# Tuning a minibinder against YedF, substitution by substitution

The target was YedF, a bacterial sulfurtransferase-like protein associated with selenium metabolism. Its binding site was a largely helical surface with an adjoining loop, where hydrophobic side chains lay among amides and charged groups.

Target sequence: MNAKTMSAQGPTLLIRANCIGRGDDELGLNLMMNFIFHLTKAETVPETIILMNSGVTLASEGSEVLDELRELERRGTSVLVCGTCLNFFNIKDQLKAGHVSNMGEIATTLLDASKVITV

Starting binder, 94 residues: GEGEKNEKVDLELKLHISDRPRLLEKLRQLKKKYLEELEDPDDIFIFLAFIRKVRQAIKARRSGIATVKFEASGISRELKEIIEEVARRLKEAQ

The two are predicted to dock like this:
């Protein structure tokens, strides 16, 4: 069965980098860490978090937000991590939260989501 | 603002790096512990910025002395005390 069996679900977060925004890199890194922490404090959690490009490092060894991502998973969030991106950075064996995904799954997830928030 | 946001911190922390994984784990524990004591989003932002800067300094060296300089103004007394306490505990654990 295909995408039409996916019914209404919570928001999907598309995280395309390890920082929020363009401008100042240090601020952007701090903003991302702060944002993910506050997701753990929210009343509801995202249905799915998709990590792409440098955003895959957020779920990998050394990340400052591993505890937060694991908490979101415990509360039901699915964390999809771009496998091509992990391979590019040579960190696939260092993934510590979420699970490896691919562009086909990511594209389908985005198309089927009831709400997508890009960060 | 308020008198509760009149403090500043100007910290220089020197950490002897001999067991990097152990010190990083201590930092993670301190982050988790004191983050629970903060409710003001502005204080949380500054605290997490401090934690990140310390983490980067520890990760930047395999051994030797890592120096962290951190400045913030317009902060609460509570946040200032937490930052200073984390610094003290890291010195004890180094």
């Amino acid at each position: 069965m295909n995408a039409k069996t996916m019914s209404a679900q919570g928001p999907t977060l598309l995280i395309r980098a390890n920082c929020i925004g363009r401008g100042d890199d240090e601020l952007g890194l701090n903003l991302m860490m702060n944002f993910i922490f506050h997701l753990t404090k929210a009343e509801t959690v995202p249905e799915t978090i998709i990590l792409m490009n440098s955003g895959v490092t957020l779920a990998s060894e050394g990340s400052e937000v591993l505890d937060e991502l694991r908490e979101l998973e415990r509360r039901g969030t699915s964390v999809l991590v771009c496998g091509t991106c992990l391979n590019f950075f040579n960190i696939k064996d260092q993934l510590k939260a979420g699970h490896v995904s691919n562009m086909g799954e990511i594209a389908t997830t985005l198309l089927d989501a009831s709400k997508v928030i890009t960060v | 603002g308020e008198g509760e946001k009149n403090e500043k911190v100007d910290l220089e922390l020197k950490l002897h790096i001999s067991d990097r994984p152990r010190l990083l784990e201590k930092l993670r524990q301190l982050k988790k512990k004191y983050l629970e004591e903060l409710e003001d989003p502005d204080d949380i932002f500054i605290f997490l910025a401090f934690i990140r800067k310390v983490r980067q300094a520890i990760k930047a060296r395999r051994s030797g002395i890592a120096t962290v300089k951190f400045e913030a103004s317009g902060i609460s007394r509570e946040l200032k005390e937490i930052i200073e306490e984390v610094a003290r505990r890291l010195k004890e654990a180094q």

Each effect reported here rests on a predicted interface, so structures and outcomes alike were computed, not measured.

The binder initially met the target with two helices. From helix 1, Arg28 and Lys31 formed salt bridges with target Asp67 and Glu68, and Leu35 lay against target Phe37. Helix 2 presented Ile44, Phe45, Leu48, Arg52 and Arg55 to the target's Glu26–Phe37 stretch and its Gly62–Glu64 loop. Each mutant was built from and compared with the best design so far, called the parent.

## 1. L35A

With L35A, the binder was predicted to rank above the parent. In helix 1, Ala35 still packed against target Phe37, as leucine had. A methyl group may have fitted beside the ring more comfortably, although the contacts alone did not explain the gain. This mutant became the parent.

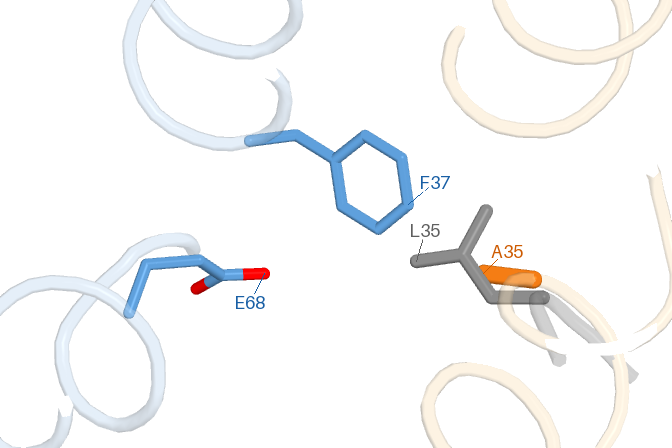
L35A near target Phe37 and Glu68, with the old side chain in gray, the new one in orange and target residues in blue. In every panel, a dashed line is a polar contact in that particular model; a bond that most other predictions lack is treated as absent in the text.

## 2. L48E+R52I

Next to the parent, the L48E+R52I mutant was predicted to bind far worse. Binder Leu48 had packed against target Met33, Asn34 and Phe37. Binder Arg52 had formed a salt bridge with target Glu26, hydrogen-bonded to Asn30 and lain along Leu29, Met33 and Glu64.

The mutant could not be placed reliably on the target. Burying a carboxylate and removing a charge partner were both plausible costs, but they could not be separated.

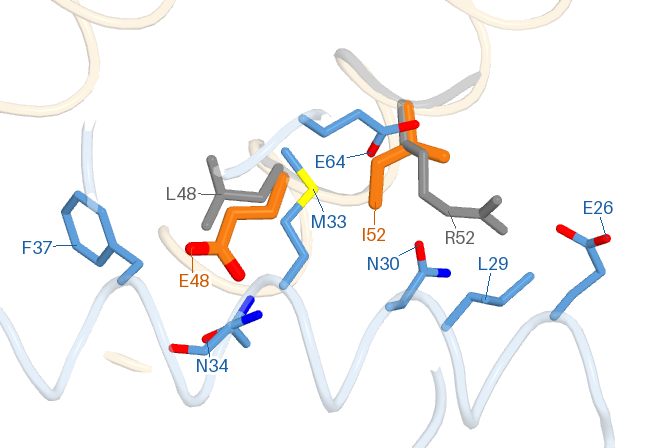
L48E+R52I laid onto the parent's pose, near target Glu26, Asn30, Met33 and Phe37.

## 3. K59M

K59M likely made the binder neither tighter nor looser. Lys59, in helix 2, had only grazed target Gly62, and methionine found no lasting contact. The positive charge seemed dispensable at this edge, and the parent was kept.

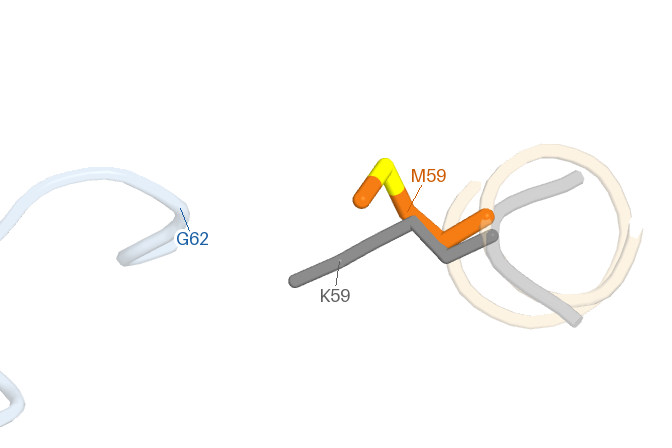
K59M near target Gly62.

## 4. R52Y

R52Y placed the binder below the parent in predicted binding. Of arginine's partners on the target, tyrosine kept only Met33, giving up the Glu26 salt bridge and the Asn30 hydrogen bond. Binder Leu48 also left Met33, while binder Arg55 traded its hydrogen bond to the target's Gly62 backbone for a salt bridge with Glu64. A neutral ring apparently could not replace a long chain with a charged, hydrogen-bonding tip.

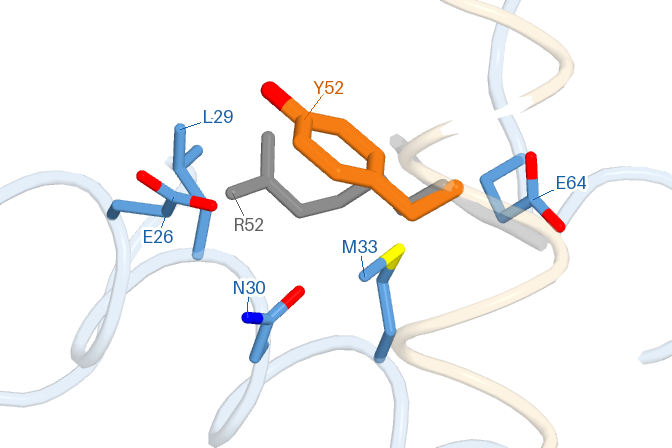
R52Y among target Glu26, Leu29, Asn30, Met33 and Glu64.

## 5. P41E+L48T

The P41E+L48T mutant was expected to bind far worse than the parent. Binder Pro41 had only brushed target His38, whereas Leu48 had sat centrally against Met33, Asn34 and Phe37. No dependable binding pose emerged. Threonine, being short and polar, may have covered that patch poorly, though P41E could also have contributed.

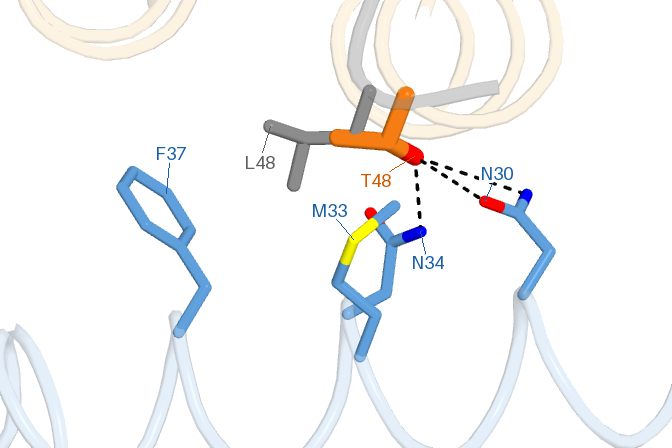
L48T near target Asn30, Met33, Asn34 and Phe37.

## 6. R28H

R28H likely made the binder looser than the parent. In helix 1, His28 still packed against target Asp67, but a hydrogen bond replaced the salt bridge. Histidine is shorter than arginine and mostly uncharged at neutral pH, which probably made it a poorer partner for aspartate. A new salt bridge from binder Arg55 to target Glu64 did not compensate.

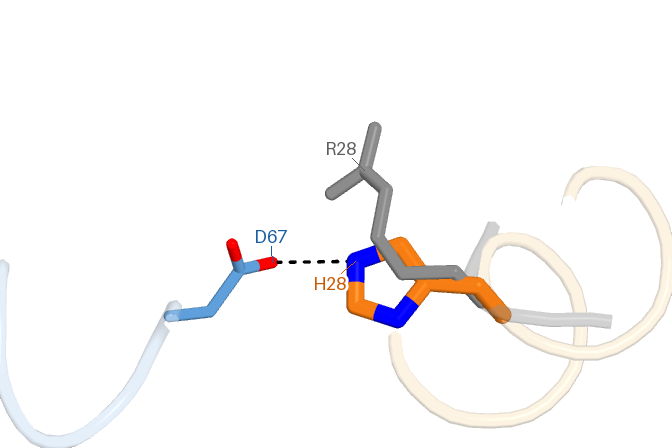
R28H beside target Asp67.

## 7. F45I

With F45I, the binder fell far below the parent in predicted binding. The Phe45 ring on helix 2 had spread across target Asn30, Leu31 and Asn34, but isoleucine reached only Asn34. Hydrophobicity alone seemed insufficient here, perhaps because a broad, flat ring could cover surface that a compact, branched chain could not.

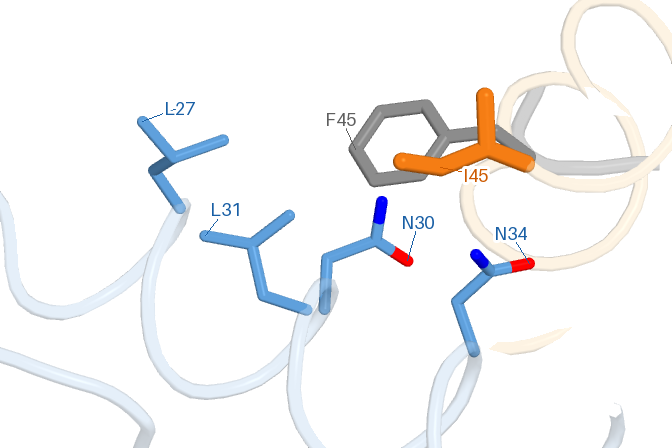
F45I near target Leu27, Asn30, Leu31 and Asn34.

## 8. L48N

Compared with the parent, the L48N mutant was predicted to bind far worse. Asn48 stayed against target Met33 and gained a hydrogen bond to Asn34, but lost Phe37. Asparagine is close to leucine in size, so this single substitution suggested a need for nonpolar character. A new hydrogen bond may not repay the cost of stripping water from an amide and giving up hydrophobic packing.

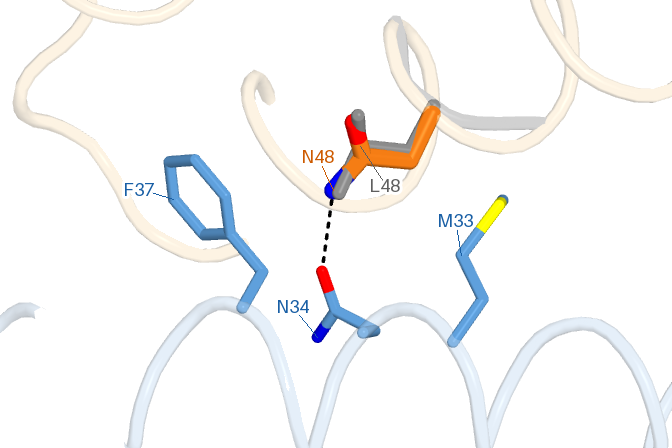
L48N against target Met33, Asn34 and Phe37.

## 9. P41S+R52Q

P41S+R52Q likely made the binder far looser. Ser41, like proline, scarcely reached target His38, while Gln52 kept only the contact with target Met33. Binder Leu48 lost Met33, and binder Arg55 lost the Gly62 backbone. New salt bridges from binder Lys53 to target Glu26 and from Arg55 to Glu64 did not rescue the mutant. The losses resembled those of R52Y and pointed toward position 52, without clearing P41S.

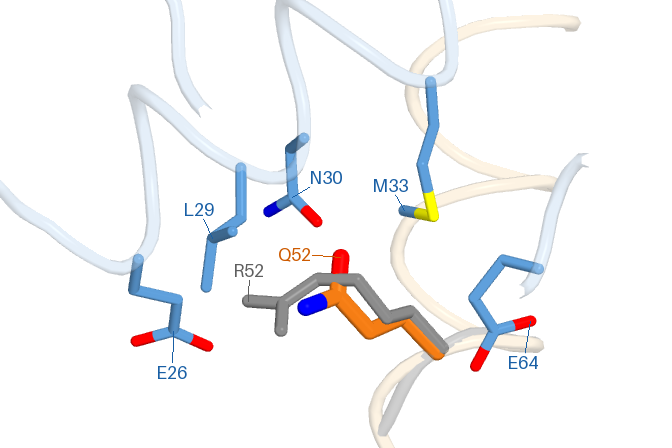
R52Q among target Glu26, Leu29, Asn30, Met33 and Glu64.

## 10. A35V+R52M

With A35V+R52M, the binder likely ranked below the parent. Val35 still touched target Phe37. Met52 preserved arginine's packing along target Leu29, Met33 and Glu64, but neither its salt bridge nor its hydrogen bond. Binder Lys53 again paired with target Glu26, and Arg55 switched from Gly62 to Glu64. Methionine seemed to mimic arginine's stem without its tip, although the added bulk at position 35 may have shared the blame.

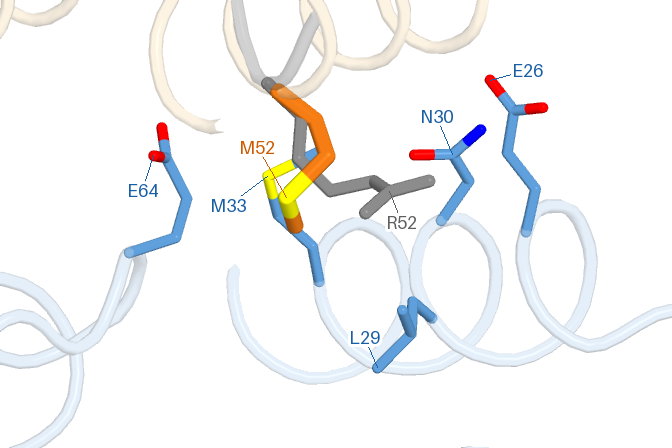
R52M among target Glu26, Leu29, Asn30, Met33 and Glu64.

## 11. F45L

Next to the parent, the F45L mutant bound worse in the prediction. Leu45 kept target Asn34 but lost Asn30 and Leu31, and binder Arg52 lost its hydrogen bond to Asn30. Again the ring appeared to matter. The contacts did not explain why leucine cost less than isoleucine, though leucine is generally more at home in a helix.

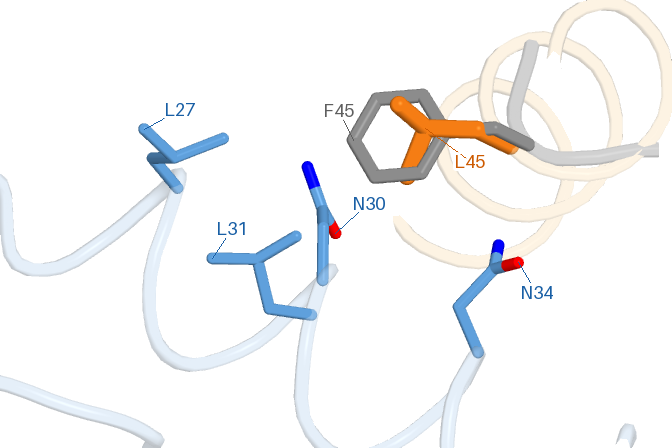
F45L near target Leu27, Asn30, Leu31 and Asn34.

## 12. E36Y

E36Y likely made the binder tighter than the parent. Glu36, in helix 1, had made no persistent contact with the target. Tyrosine packed against target Phe37 and Lys41 and hydrogen-bonded to Thr40. This patch plausibly suited both its features, with nonpolar surface for the ring and a polar partner for the hydroxyl. The mutant, now carrying L35A+E36Y, became the parent.

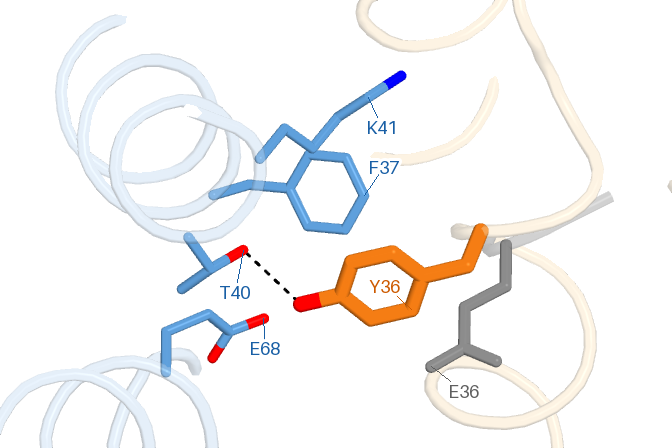
E36Y near target Phe37, Thr40, Lys41 and Glu68.

## 13. F45L

With F45L, this time alongside Tyr36, the binder was predicted to rank below the parent. Leucine again held target Asn34 while losing Asn30 and Leu31. The extra packing from helix 1 apparently did not make the ring on helix 2 redundant.

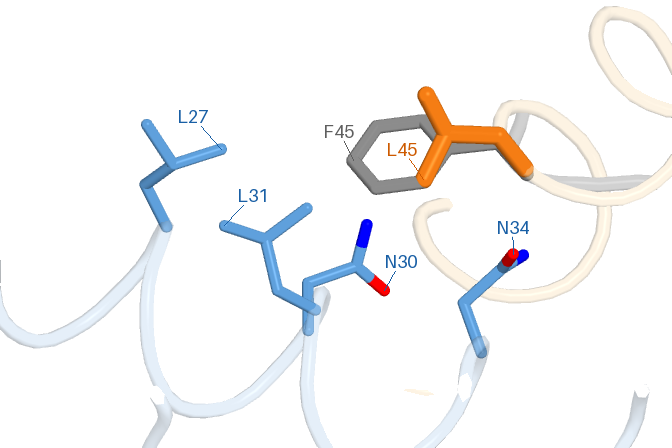
F45L in the Tyr36 background, near target Leu27, Asn30, Leu31 and Asn34.

## 14. A49I+R52E

The A49I+R52E mutant was predicted to bind far worse than the parent. Binder Ala49 had made only glancing contact with target Asn30, next to the Arg52 network. The mutant's position on the target was too uncertain to interpret. Glutamate at 52 would have brought a negative charge near target Glu26 and Glu64, making repulsion a reasonable suspect, but the part played by Ile49 was unresolved.

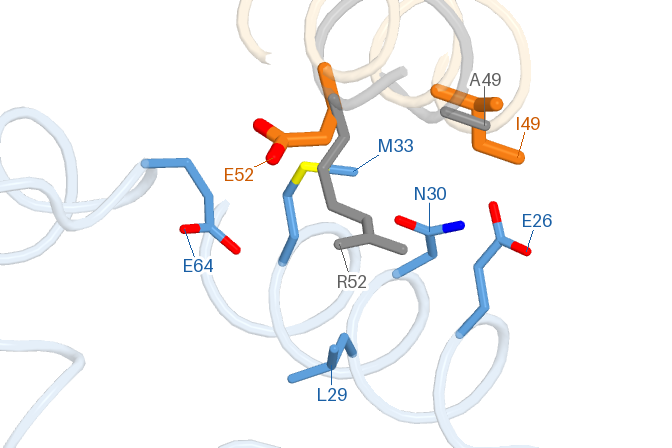
A49I+R52E near target Glu26, Leu29, Asn30, Met33 and Glu64.

## 15. A49V+K59R

A49V+K59R made the binder tighter in the prediction. Val49 packed against target Asn30, which alanine had hardly reached, while Arg59 remained as marginal to target Gly62 as lysine had been. Some packing lapsed elsewhere: binder Lys31 left target Met33, Phe45 left Leu31, and Leu48 left Asn34.

Valine may have filled a small gap, but neither substitution was tested alone, so the gain belonged to the pair. Both were carried into the new parent.

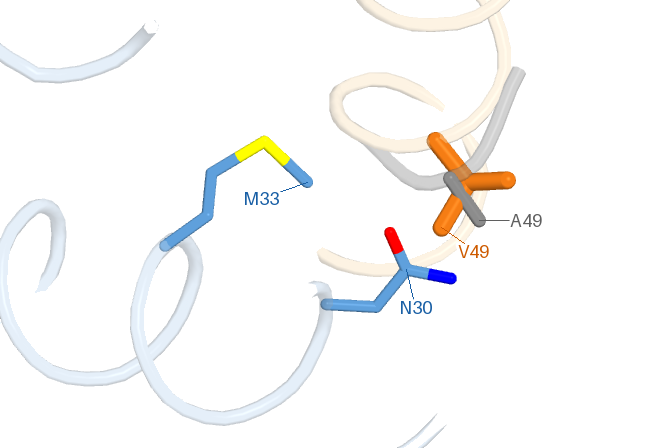
A49V near target Asn30 and Met33.

## 16. Y36L

With Y36L, the binder likely ranked far below the parent. Leu36 made no sustained contact, forfeiting the packing against target Phe37 and Lys41 and the hydrogen bond to Thr40. Like the original glutamate, leucine failed to engage this patch, suggesting that it called for tyrosine's reach, ring or hydroxyl.

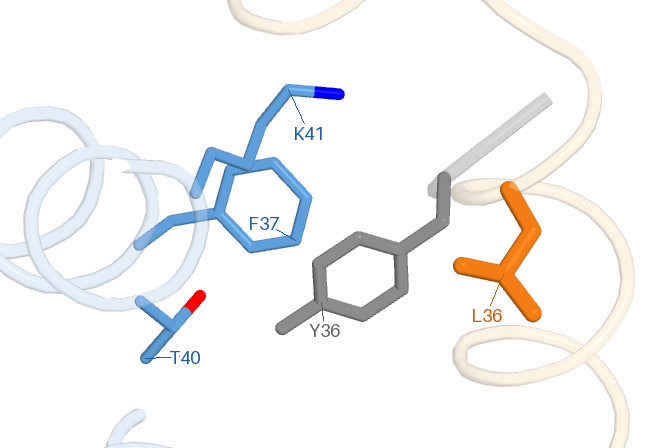
Y36L near target Phe37, Thr40 and Lys41.

## 17. L38Y+V49I

Relative to the parent, the L38Y+V49I mutant was expected to bind worse. In a binder loop, Leu38 had lain just within reach of target Lys41, and Tyr38 hydrogen-bonded to it through the backbone. Ile49 packed against target Asn30 as valine had, and binder Phe45 regained target Leu31. These contacts did not account for the decline, and neither substitution could be singled out.

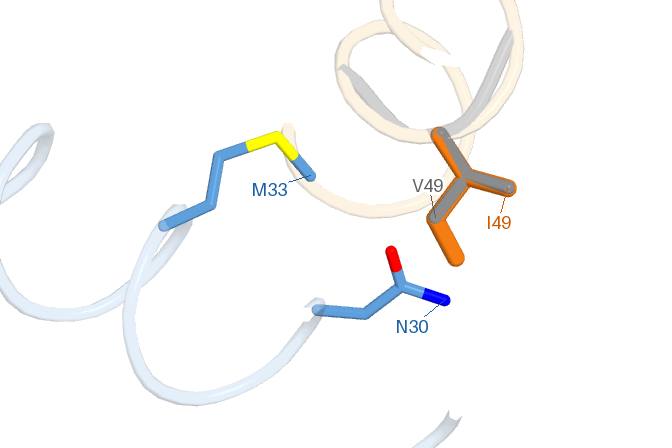
V49I near target Asn30 and Met33.

## 18. E2N+S76T

E2N+S76T likely left the binder neither tighter nor looser than the parent. Both positions lay in binder loops, with no regular target contact before or after. Binder Arg55 gained packing against target Glu64 without evident benefit, and the parent was kept.

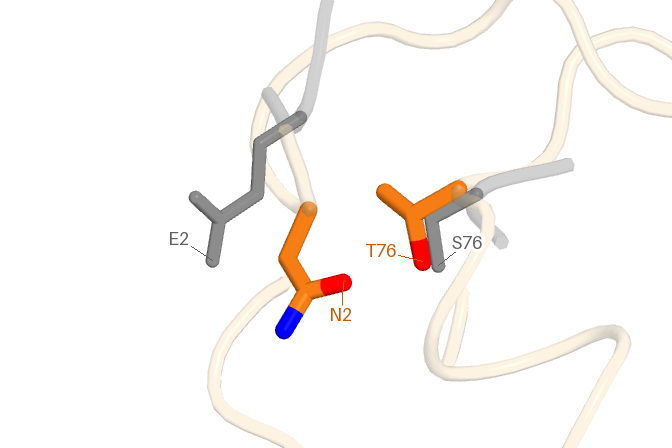
E2N+S76T, with no target residue near enough to be drawn.

## The resulting design

The best design was mutant 15, carrying L35A+E36Y+A49V+K59R. It was predicted to bind far better than the starting binder, with a confidently modelled interface.

Final sequence: GEGEKNEKVDLELKLHISDRPRLLEKLRQLKKKYAYELEDPDDIFIFLVFIRKVRQAIRARRSGIATVKFEASGISRELKEIIEEVARRLKEAQ

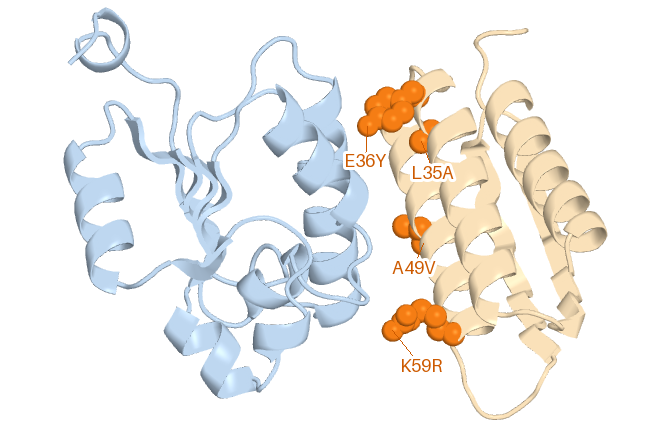
The final complex, with the target in pale blue, the binder in pale orange and side chains that differ from the start as orange spheres.

## What this target wanted from a binder

At the center, the predictions favored nonpolar coverage from helix 2: Leu48 against target Met33 and Phe37, and an aromatic Phe45 across Asn30 and Asn34. Binder Ile44, never varied, packed against target Phe37, His38 and Lys41. From helix 1, they favored a small Ala35 beside target Phe37 and a Tyr36 reaching Phe37, Thr40 and Lys41. Val49 against target Asn30 was favored too, though only tested with Arg59.

For the target's acidic residues, the predictions favored long, positive side chains: Arg28 for Asp67, and Arg52 for Glu26, where it also supplied packing and a hydrogen bond to Asn30. Binder Lys31 and Arg55 paired with target Glu68 and Glu64, but were never substituted.

The predictions argued against polar or acidic residues at binder position 48, aliphatic replacements for the rings at 36 and 45, and loss of arginine at 28 or 52. Changes in loops away from the target offered no computed gain, and new hydrogen bonds or salt bridges did not make up for losing these central contacts.